# Reshaping a minibinder for a Helicobacter MnmC-like protein

The starting design is a 63-residue minibinder of four helices, modelled against an MnmC-like methyltransferase domain-containing protein from Helicobacter. Every structure and binding effect described here is computed rather than measured.

Target sequence: MDKKLLSKDGSYTYFSHLFGECYHSLKDGAYNETLHKYIYPPFYFCDFQNKPLRILDLCFGLGYNSSLAAKAYHDYPNSVCIIAPEIDRGVLEKISTLNCNFTKEQLHILAQEKPLWLAEQICLQVPFGDALEIIPGLERFDIIYLDAFSLKSTPQFWNKEFFALLYAILEERGIMMSYSTHAKIYENARESGFRVYKYKNHFCRKSSIFTKAISLTSPNLLEIF

Starting binder: MTRPEENLKKFGDDVKDFVKAMENPDESDLEDLLDDDDDDDDFDDDQREARRIVRLLDGEDDD

Structure prediction before any mutation:
Amino acid sequence: MDKKLLSKDGSYTYFSHLFGECYHSLKDGAYNETLHKYIYPPFYFCDFQNKPLRILDLCFGLGYNSSLAAKAYHDYPNSVCIIAPEIDRGVLEKISTLNCNFTKEQLHILAQEKPLWLAEQICLQVPFGDALEIIPGLERFDIIYLDAFSLKSTPQFWNKEFFALLYAILEERGIMMSYSTHAKIYENARESGFRVYKYKNHFCRKSSIFTKAISLTSPNLLEIF
Amino acid sequence: MTRPEENLKKFGDDVKDFVKAMENPDESDLEDLLDDDDDDDDFDDDQREARRIVRLLDGEDDD
């Protein structure tokens, strides 16, 4: 039976016995990690010029990325579409025990694979299935959260073929984030054509940012060539 | 007090602190950025601790 764990910032996560891993960093905190590695970078590094936004959340997990994205974009003046594939329907029960990301009524809607409106202009969809089968049928994304289980547990989401798929579906001026700073992952991303940055801010341990056409410049970034 | 309500209230302050920190990086952040550790050691440390905690909880369940 999977275990609910308290992380250092007071937010809860789970340990998955199937994957042998936590969904989130206990040391960074589930809430804190989500904000600093995934939610905040697009606000700081990008200007989407109020166009409609598409966000790919890989993968839905315990809903931290998607629920916090909805809060962060609450005042965005155009539509926001969040697509968050998930293979394990069992996450919905785990989320119900967290009392923080979604209400019971919202989880019921997600269980039916219906669109969930988190604000007038913000829609979340959680297609259940293998992300490798779901993603090729989707339109391009401005923002990708690459937050799958590790290279050890789910190597199919970190190989060259998957990075090539992510490259094809990221908009030219889009941005992708991930917790992993593994050299092999950087190699795969660069071979697909991504610009690769190691990223560090004061509030969280290091992580990574990937772009296509946009060149980023910041003292918080180190481009990996 | 629920975590969503607490997080929403703190969210605005966290954004301001984040922007201020990004505009004023300190030396320790720059040193971490230049660190050659490319093996996901932070992730591995987190998962080792998580497995330790889970083993303790499973031992309590044996009673």

The binder's first two helices lay Phe11, Val15, Phe18 and Met22 on an aromatic target surface around Tyr40 and Tyr44. On the third helix, Leu33 nestles between target residues 198–200 and 220–222. An acidic stretch then passes target Lys198, Arg205, Lys206 and Lys152, and the fourth helix runs over target Glu21 and Cys22 toward Lys3.

Each round modifies the running best, initially this design. Replacements are carried forward only when predicted binding improves.

1. The first round changes aspartate 14 to isoleucine, aspartate 40 to glutamate and phenylalanine 43 to methionine. Binder Asp14 grazes the target, Asp40 hydrogen-bonds to target Ser180, Thr181 and His182, and binder Phe43 rests on target Glu21, Ser150 and Tyr179. The predicted grip stays about as it was. Met43 meets target Ser25 and Tyr179. Glu40 loses the hydrogen bonds, but binder Asp39 and Asp41 form similar ones, which may compensate.

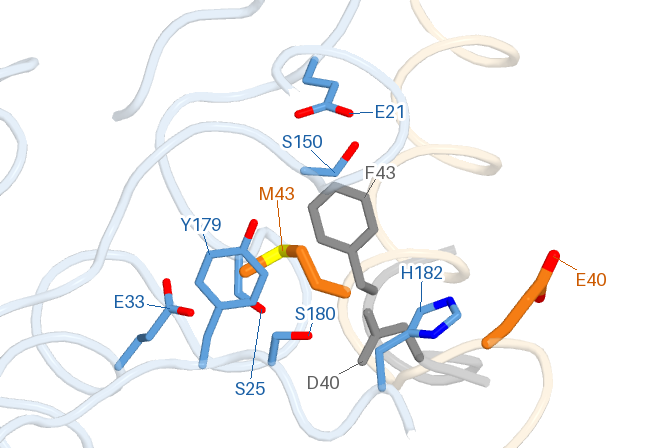
Phenylalanine 43 to methionine and aspartate 40 to glutamate near target Tyr179 and His182, with old side chains gray, new ones orange and target residues blue. Dashes in these pictures mark polar contacts in a single prediction; the text follows the consensus of the predictions, so the two can differ.

2. Next come aspartate 14 to lysine, methionine 22 to threonine and leucine 33 to arginine. Binder Asp14 is peripheral, while Met22 and Leu33 both touch target Tyr199 and Asn220. This binder is expected to bind far less avidly than the running best. No reliable pose emerges, but replacing two well-packed hydrophobic side chains with polar ones is a plausible cause.

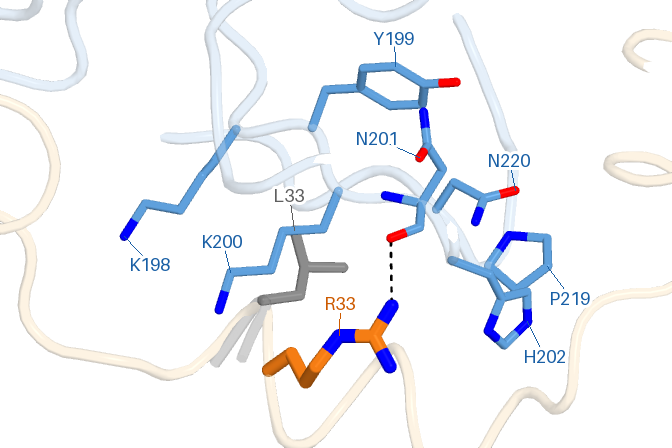
Leucine 33 to arginine near target Lys198, Tyr199 and Lys200.

3. The replacements are aspartate 14 to leucine, at the interface margin, and methionine 22 to leucine, where the old side chain touches target Tyr44, Phe45, Tyr199 and Asn220. Predicted affinity falls. Binder Leu14 only brushes target Tyr40, and Leu22 misses target Phe45. Branched leucine may lack methionine's reach, though that replacement is not tested alone.

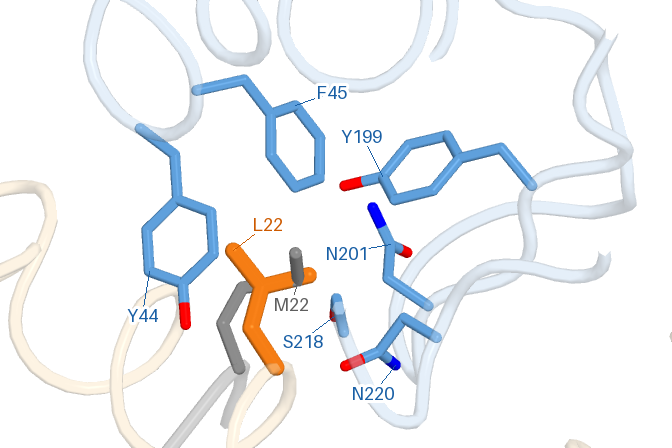
Methionine 22 to leucine near target Tyr44, Phe45 and Tyr199.

4. The binder is altered by methionine 22 to histidine, aspartate 38 to asparagine and aspartate 46 to alanine. Its Met22 sits among target aromatics, and the aspartates pair with target Lys198 and Arg205, respectively. The modelled grip loosens. The new contacts are uncertain; a polar ring in a hydrophobic site and the removed charges could both contribute.

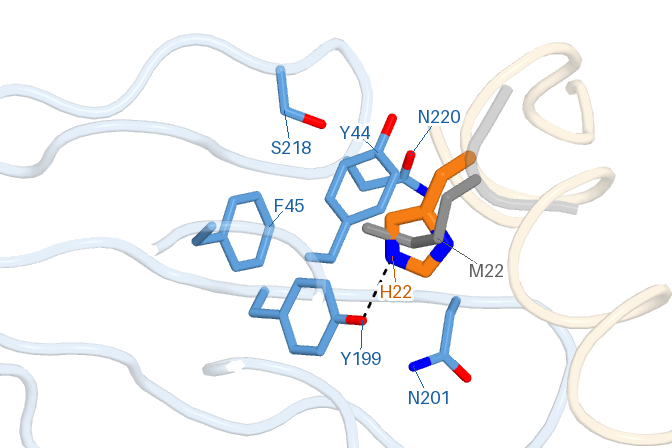
Methionine 22 to histidine near target Tyr44, Phe45 and Tyr199.

5. This round changes glutamate 23 to lysine and leucine 57 to glutamate, positions that skim target Tyr44 and Leu5. The variant is expected to bind about as avidly as the running best. Both new side chains remain marginal, which probably explains the tolerance for altered charge.

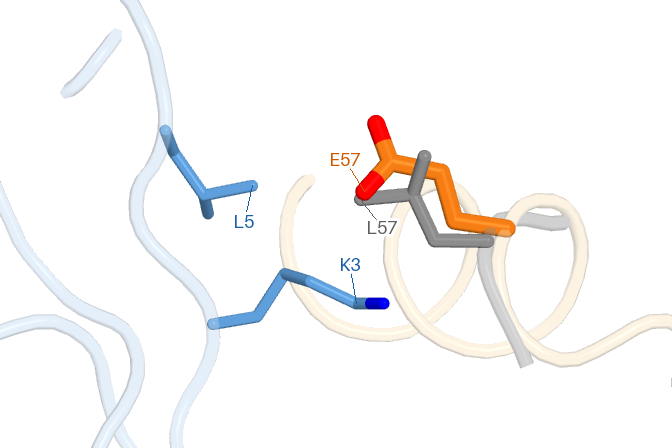
Leucine 57 to glutamate near target Lys3 and Leu5.

6. The replacements are arginine 3 to glutamine, phenylalanine 18 to methionine and aspartate 32 to arginine. Binder Arg3 makes little contact, Phe18 lies against target His36, Tyr40 and Tyr44, and binder Asp32 touches target Lys200. Computed affinity falls sharply. With no dependable pose, lost aromatic packing and repulsion from that lysine are only candidate explanations.

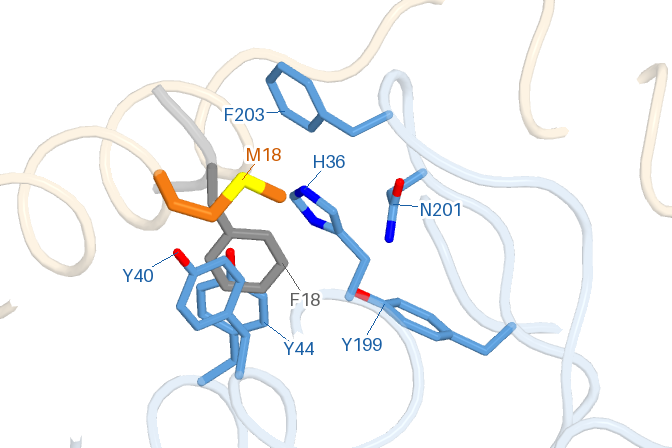
Phenylalanine 18 to methionine near target His36, Tyr40 and Tyr44.

7. Arginine 3 to glutamine returns, now with phenylalanine 11 to tyrosine. The arginine grazes target Asn99, and the phenylalanine touches target Leu35, Tyr40 and Ala72. The predicted grip is essentially unchanged. Gln3 meets target Asp47, and Tyr11 shifts to target Phe43, apparently an even trade. This suggests that Gln3 is not the main problem in round 6.

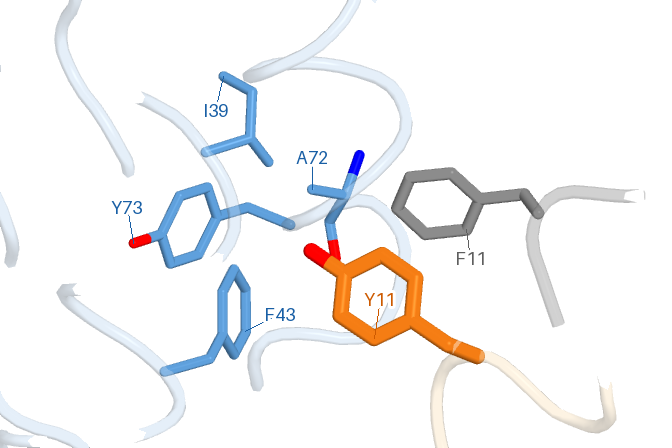
Phenylalanine 11 to tyrosine near target Phe43 and Ala72, with the old binder overlaid on the new pose.

8. The first helix receives glutamate 6 to arginine, asparagine 7 to leucine and lysine 10 to glutamine. Asn7 brushes target Lys71, while the other two have no steady partner. This binder is expected to bind more avidly and becomes the running best. Its Leu7 settles on target Tyr40, Phe43 and Ala72, its Arg6 hydrogen-bonds to target Asn50, and its Gln10 engages target Lys71 and His74. Added hydrophobic burial with polar contacts alongside probably helps, though the credit cannot be divided.

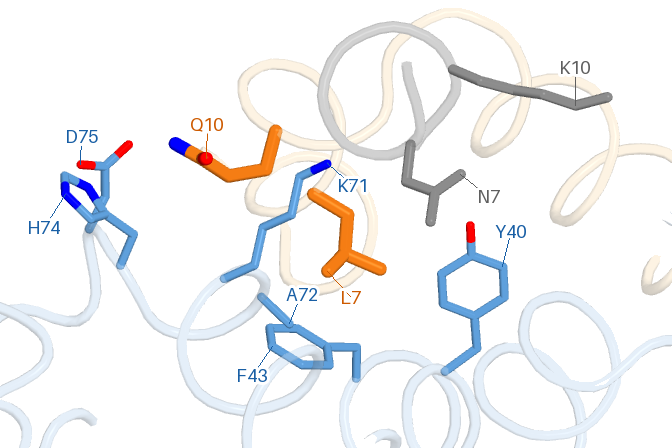
Asparagine 7 to leucine and lysine 10 to glutamine near target Tyr40, Phe43 and Lys71, with the old binder overlaid on the new pose.

9. Next come leucine 7 to threonine, phenylalanine 18 to proline and leucine 30 to arginine. Binder Leu7 and Phe18 share target Tyr40, and Leu30 skims target Pro219. Predicted affinity drops steeply. Binder Thr7 leaves the aromatic patch and Arg30 finds no lasting partner. Pro18 still touches target Tyr40 but no longer packs against His36 or Tyr44. Lost packing is a likely cause, and proline may also strain the helix.

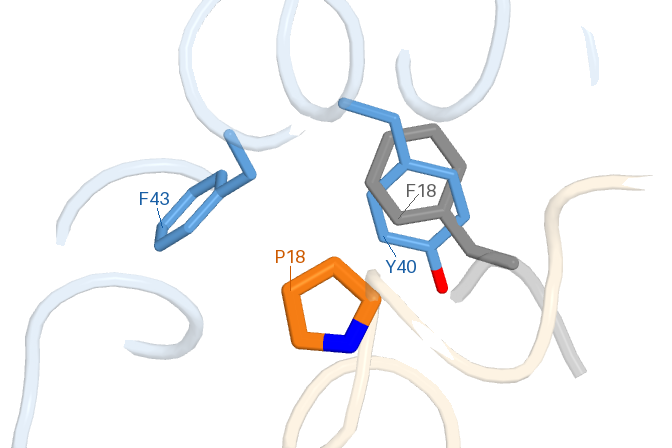
Phenylalanine 18 to proline near target Tyr40 and Phe43, with the old binder overlaid on the new pose.

10. The binder is altered by phenylalanine 18 to lysine and alanine 50 to valine. The phenylalanine lies among target His36, Tyr40 and Tyr44, and the alanine touches target Cys22. The modelled grip loosens greatly. The binder cannot be placed with confidence, but a flexible, charged lysine is probably a poor substitute for the ring.

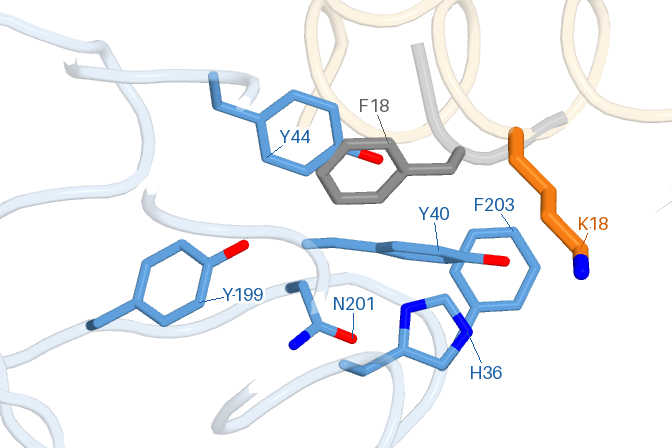
Phenylalanine 18 to lysine near target His36, Tyr40 and Tyr44.

11. This round tries aspartate 42 to tryptophan and aspartate 45 to tryptophan. Binder Asp42 contacts target Arg205 and forms a salt bridge with Lys206, while Asp45 grazes target Lys27. Binding is predicted to be about as avid as for the running best. The rings rest on target Arg205 and Lys27, so new packing may simply offset lost polar bonds.

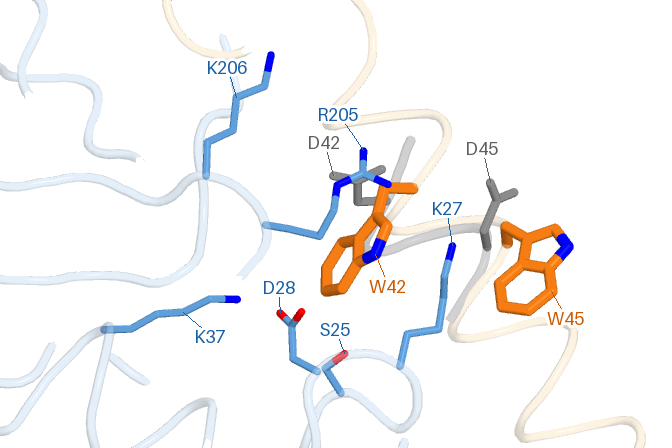
Aspartates 42 and 45 to tryptophan near target Lys27, Arg205 and Lys206.

12. The replacements are leucine 33 to tyrosine, aspartate 40 to leucine and aspartate 61 to asparagine. Binder Leu33 fills the site by target Tyr199, Asp40 bonds to target Ser180, and Asp61 pairs with target Lys3. Computed affinity falls. Tyr33 loses touch with target Lys198, Tyr199 and Leu221, and the other two new residues make no steady contact. The ring may fit poorly, but the missing polar bonds could matter too.

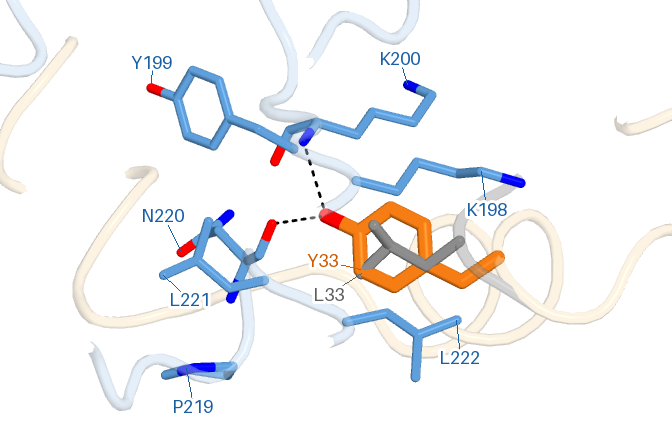
Leucine 33 to tyrosine near target Tyr199, Lys200 and Leu222.

13. The first helix takes arginine 3 to isoleucine, proline 4 to leucine and phenylalanine 11 to glutamine. In the running best, the arginine touches target Cys46 and Asp47, the proline target Tyr44, and the phenylalanine target Leu35, Lys71 and Ala72. The predicted grip holds roughly steady. Binder Ile3 and Leu4 both reach target Phe43, while Gln11 makes only glancing contact. Gains and losses may cancel.

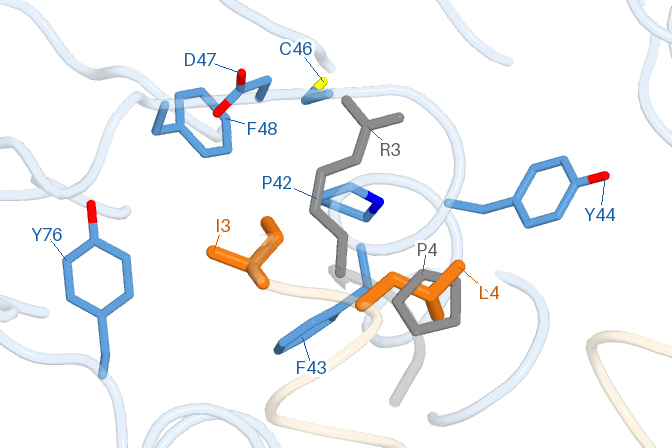
Arginine 3 to isoleucine and proline 4 to leucine near target Phe43, Phe48 and Tyr76.

14. Phenylalanine 18 to proline is now paired with aspartate 35 to asparagine. The phenylalanine contacts target His36, Tyr40 and Tyr44, and the aspartate makes a backbone hydrogen bond to target Lys198. This binder is expected to bind less avidly than the running best. Its Asn35 keeps that bond, whereas Pro18 packs only against target Tyr40, with a backbone bond to target Tyr44. Position 18 is therefore the likelier cause.

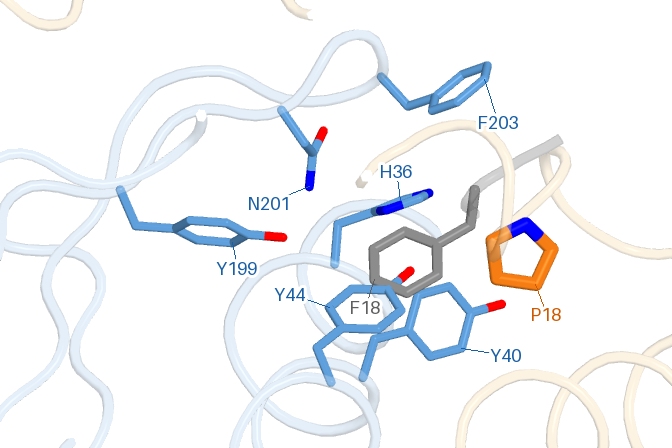
Phenylalanine 18 to proline near target His36, Tyr40 and Tyr44.

15. Next come leucine 34 to tyrosine and aspartate 39 to glutamate. The leucine brushes target Leu222, and the aspartate target Thr181 and Lys206. Predicted affinity stays about where it was. Tyr34 packs against target Leu222, and binder Glu39 remains loosely engaged. The added contact may be too peripheral to matter.

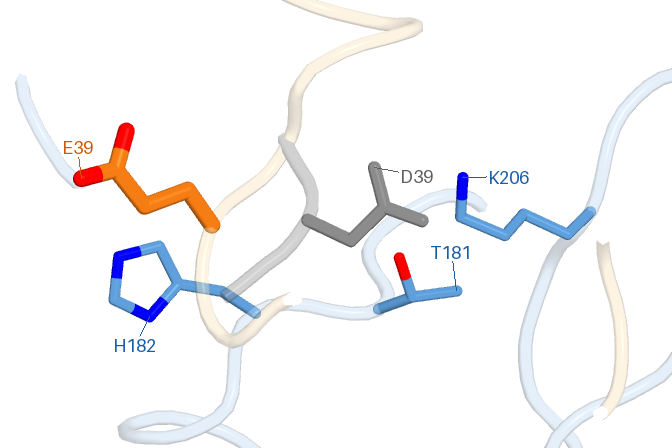
Aspartate 39 to glutamate near target Thr181, His182 and Lys206.

16. The binder is altered by arginine 6 to glutamate, leucine 7 to glycine and glutamine 47 to asparagine. Its Arg6 bonds to target Asn50, Leu7 covers the target's aromatic patch, and Gln47 touches target Glu21 and Cys22. The modelled grip loosens. Binder Glu6 has no stable partner, Gly7 hardly reaches the target, and Asn47 keeps a bond to target Cys22 but loses packing there. Undoing much of round 8 probably contributes, even though binder Leu8 moves onto the patch.

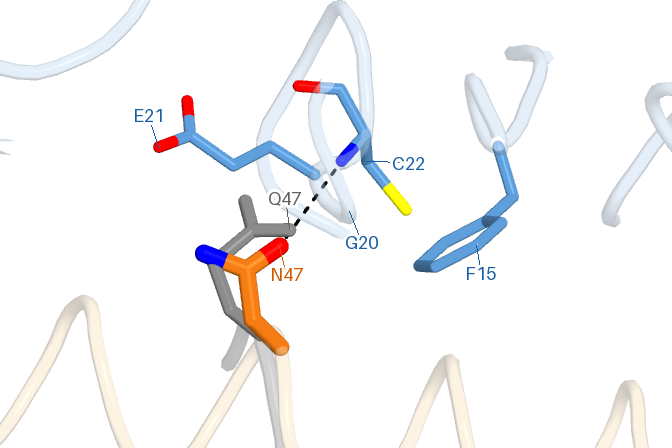
Glutamine 47 to asparagine near target Glu21 and Cys22.

17. This round changes proline 4 to isoleucine and aspartate 26 to threonine. Binder Pro4 touches target Tyr44, and Asp26 hydrogen-bonds to target His202. The variant is predicted to bind more avidly and becomes the running best. Ile4 spans target Phe43 and Tyr44, Thr26 rests on target His202, and binder Lys9 and Gln10 pick up target Asp75. The first helix may be better seated, though neither replacement is isolated. Leucine at position 4 brings no net gain in round 13, but it has different companions there.

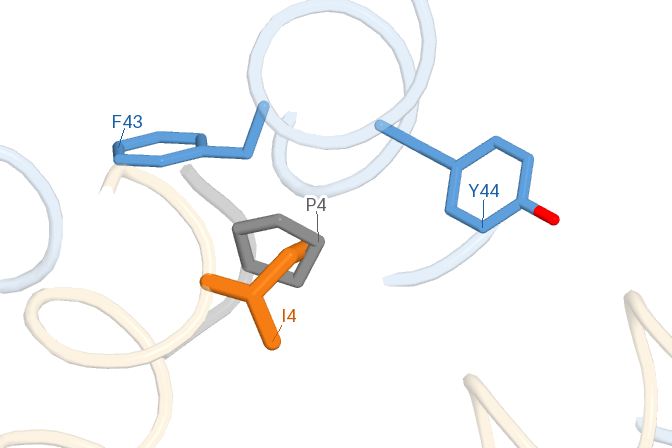
Proline 4 to isoleucine near target Phe43 and Tyr44.

18. The replacements are aspartate 35 to valine and phenylalanine 43 to tryptophan. Binder Asp35 has its backbone bond to target Lys198, and binder Phe43 touches target Glu21, Ser150 and Tyr179. Computed affinity rises, and both replacements are kept. Val35 retains the bond and adds packing against target Lys206. Trp43 hydrogen-bonds to target Glu21 and lies against Cys22, His24, Ser25 and Tyr179. Its larger ring offers a donor that phenylalanine and methionine lack, which may help, as may new bonds from binder Asp37 to target Thr181 and Ala183. The gain belongs to the pair.

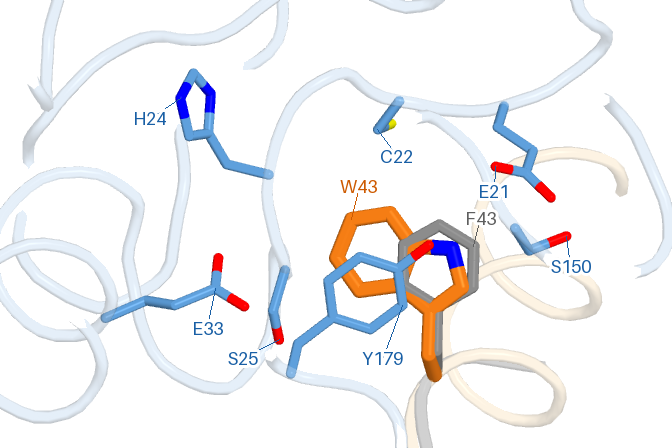
Phenylalanine 43 to tryptophan near target Glu21, His24 and Tyr179.

The overall best design combines rounds 8, 17 and 18. It has a confidently modelled interface and is predicted to bind far better than the start.

Final binder: MTRIERLLKQFGDDVKDFVKAMENPTESDLEDLLVDDDDDDDWDDDQREARRIVRLLDGEDDD

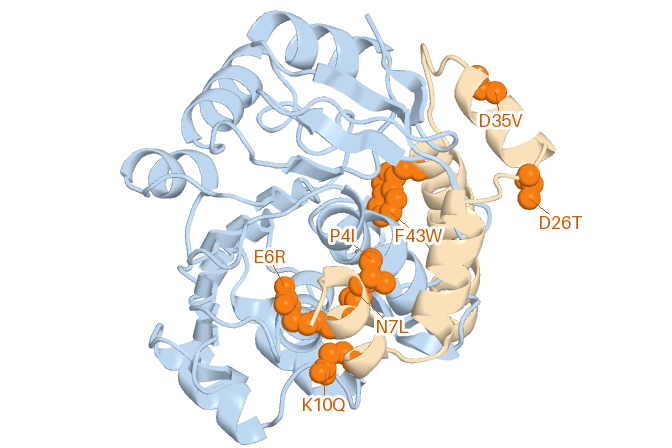
The whole final complex, with the target pale blue, the binder pale orange and side chains that differ from the start as orange spheres.

The predictions favor a binder that keeps three hydrophobic anchors: aromatic Phe18 against target His36, Tyr40 and Tyr44; long, flexible Met22 reaching target Phe45; and aliphatic Leu33 beside target Tyr199. Every round that replaces one of them lowers predicted binding, although always alongside other replacements.

They also favor extending that surface with aliphatic side chains at binder positions 4 and 7, over target Phe43, with polar Arg6 and Gln10 at the binder's rim. At binder position 43 they favor tryptophan, which both packs and donates a hydrogen bond, together with valine at 35. Binder aspartates complement the target's basic Lys152, Lys200, Arg205 and Lys206, though not every one appears essential.

Binder position 11 and the marginal positions 23, 34, 39, 45 and 57 tolerate the replacements tried, without net predicted gain. The changes to avoid, on these predictions, are removing the ring at binder position 18, putting shorter or polar side chains at 22, adding bulk or charge at 33, and shrinking the leucine at 7.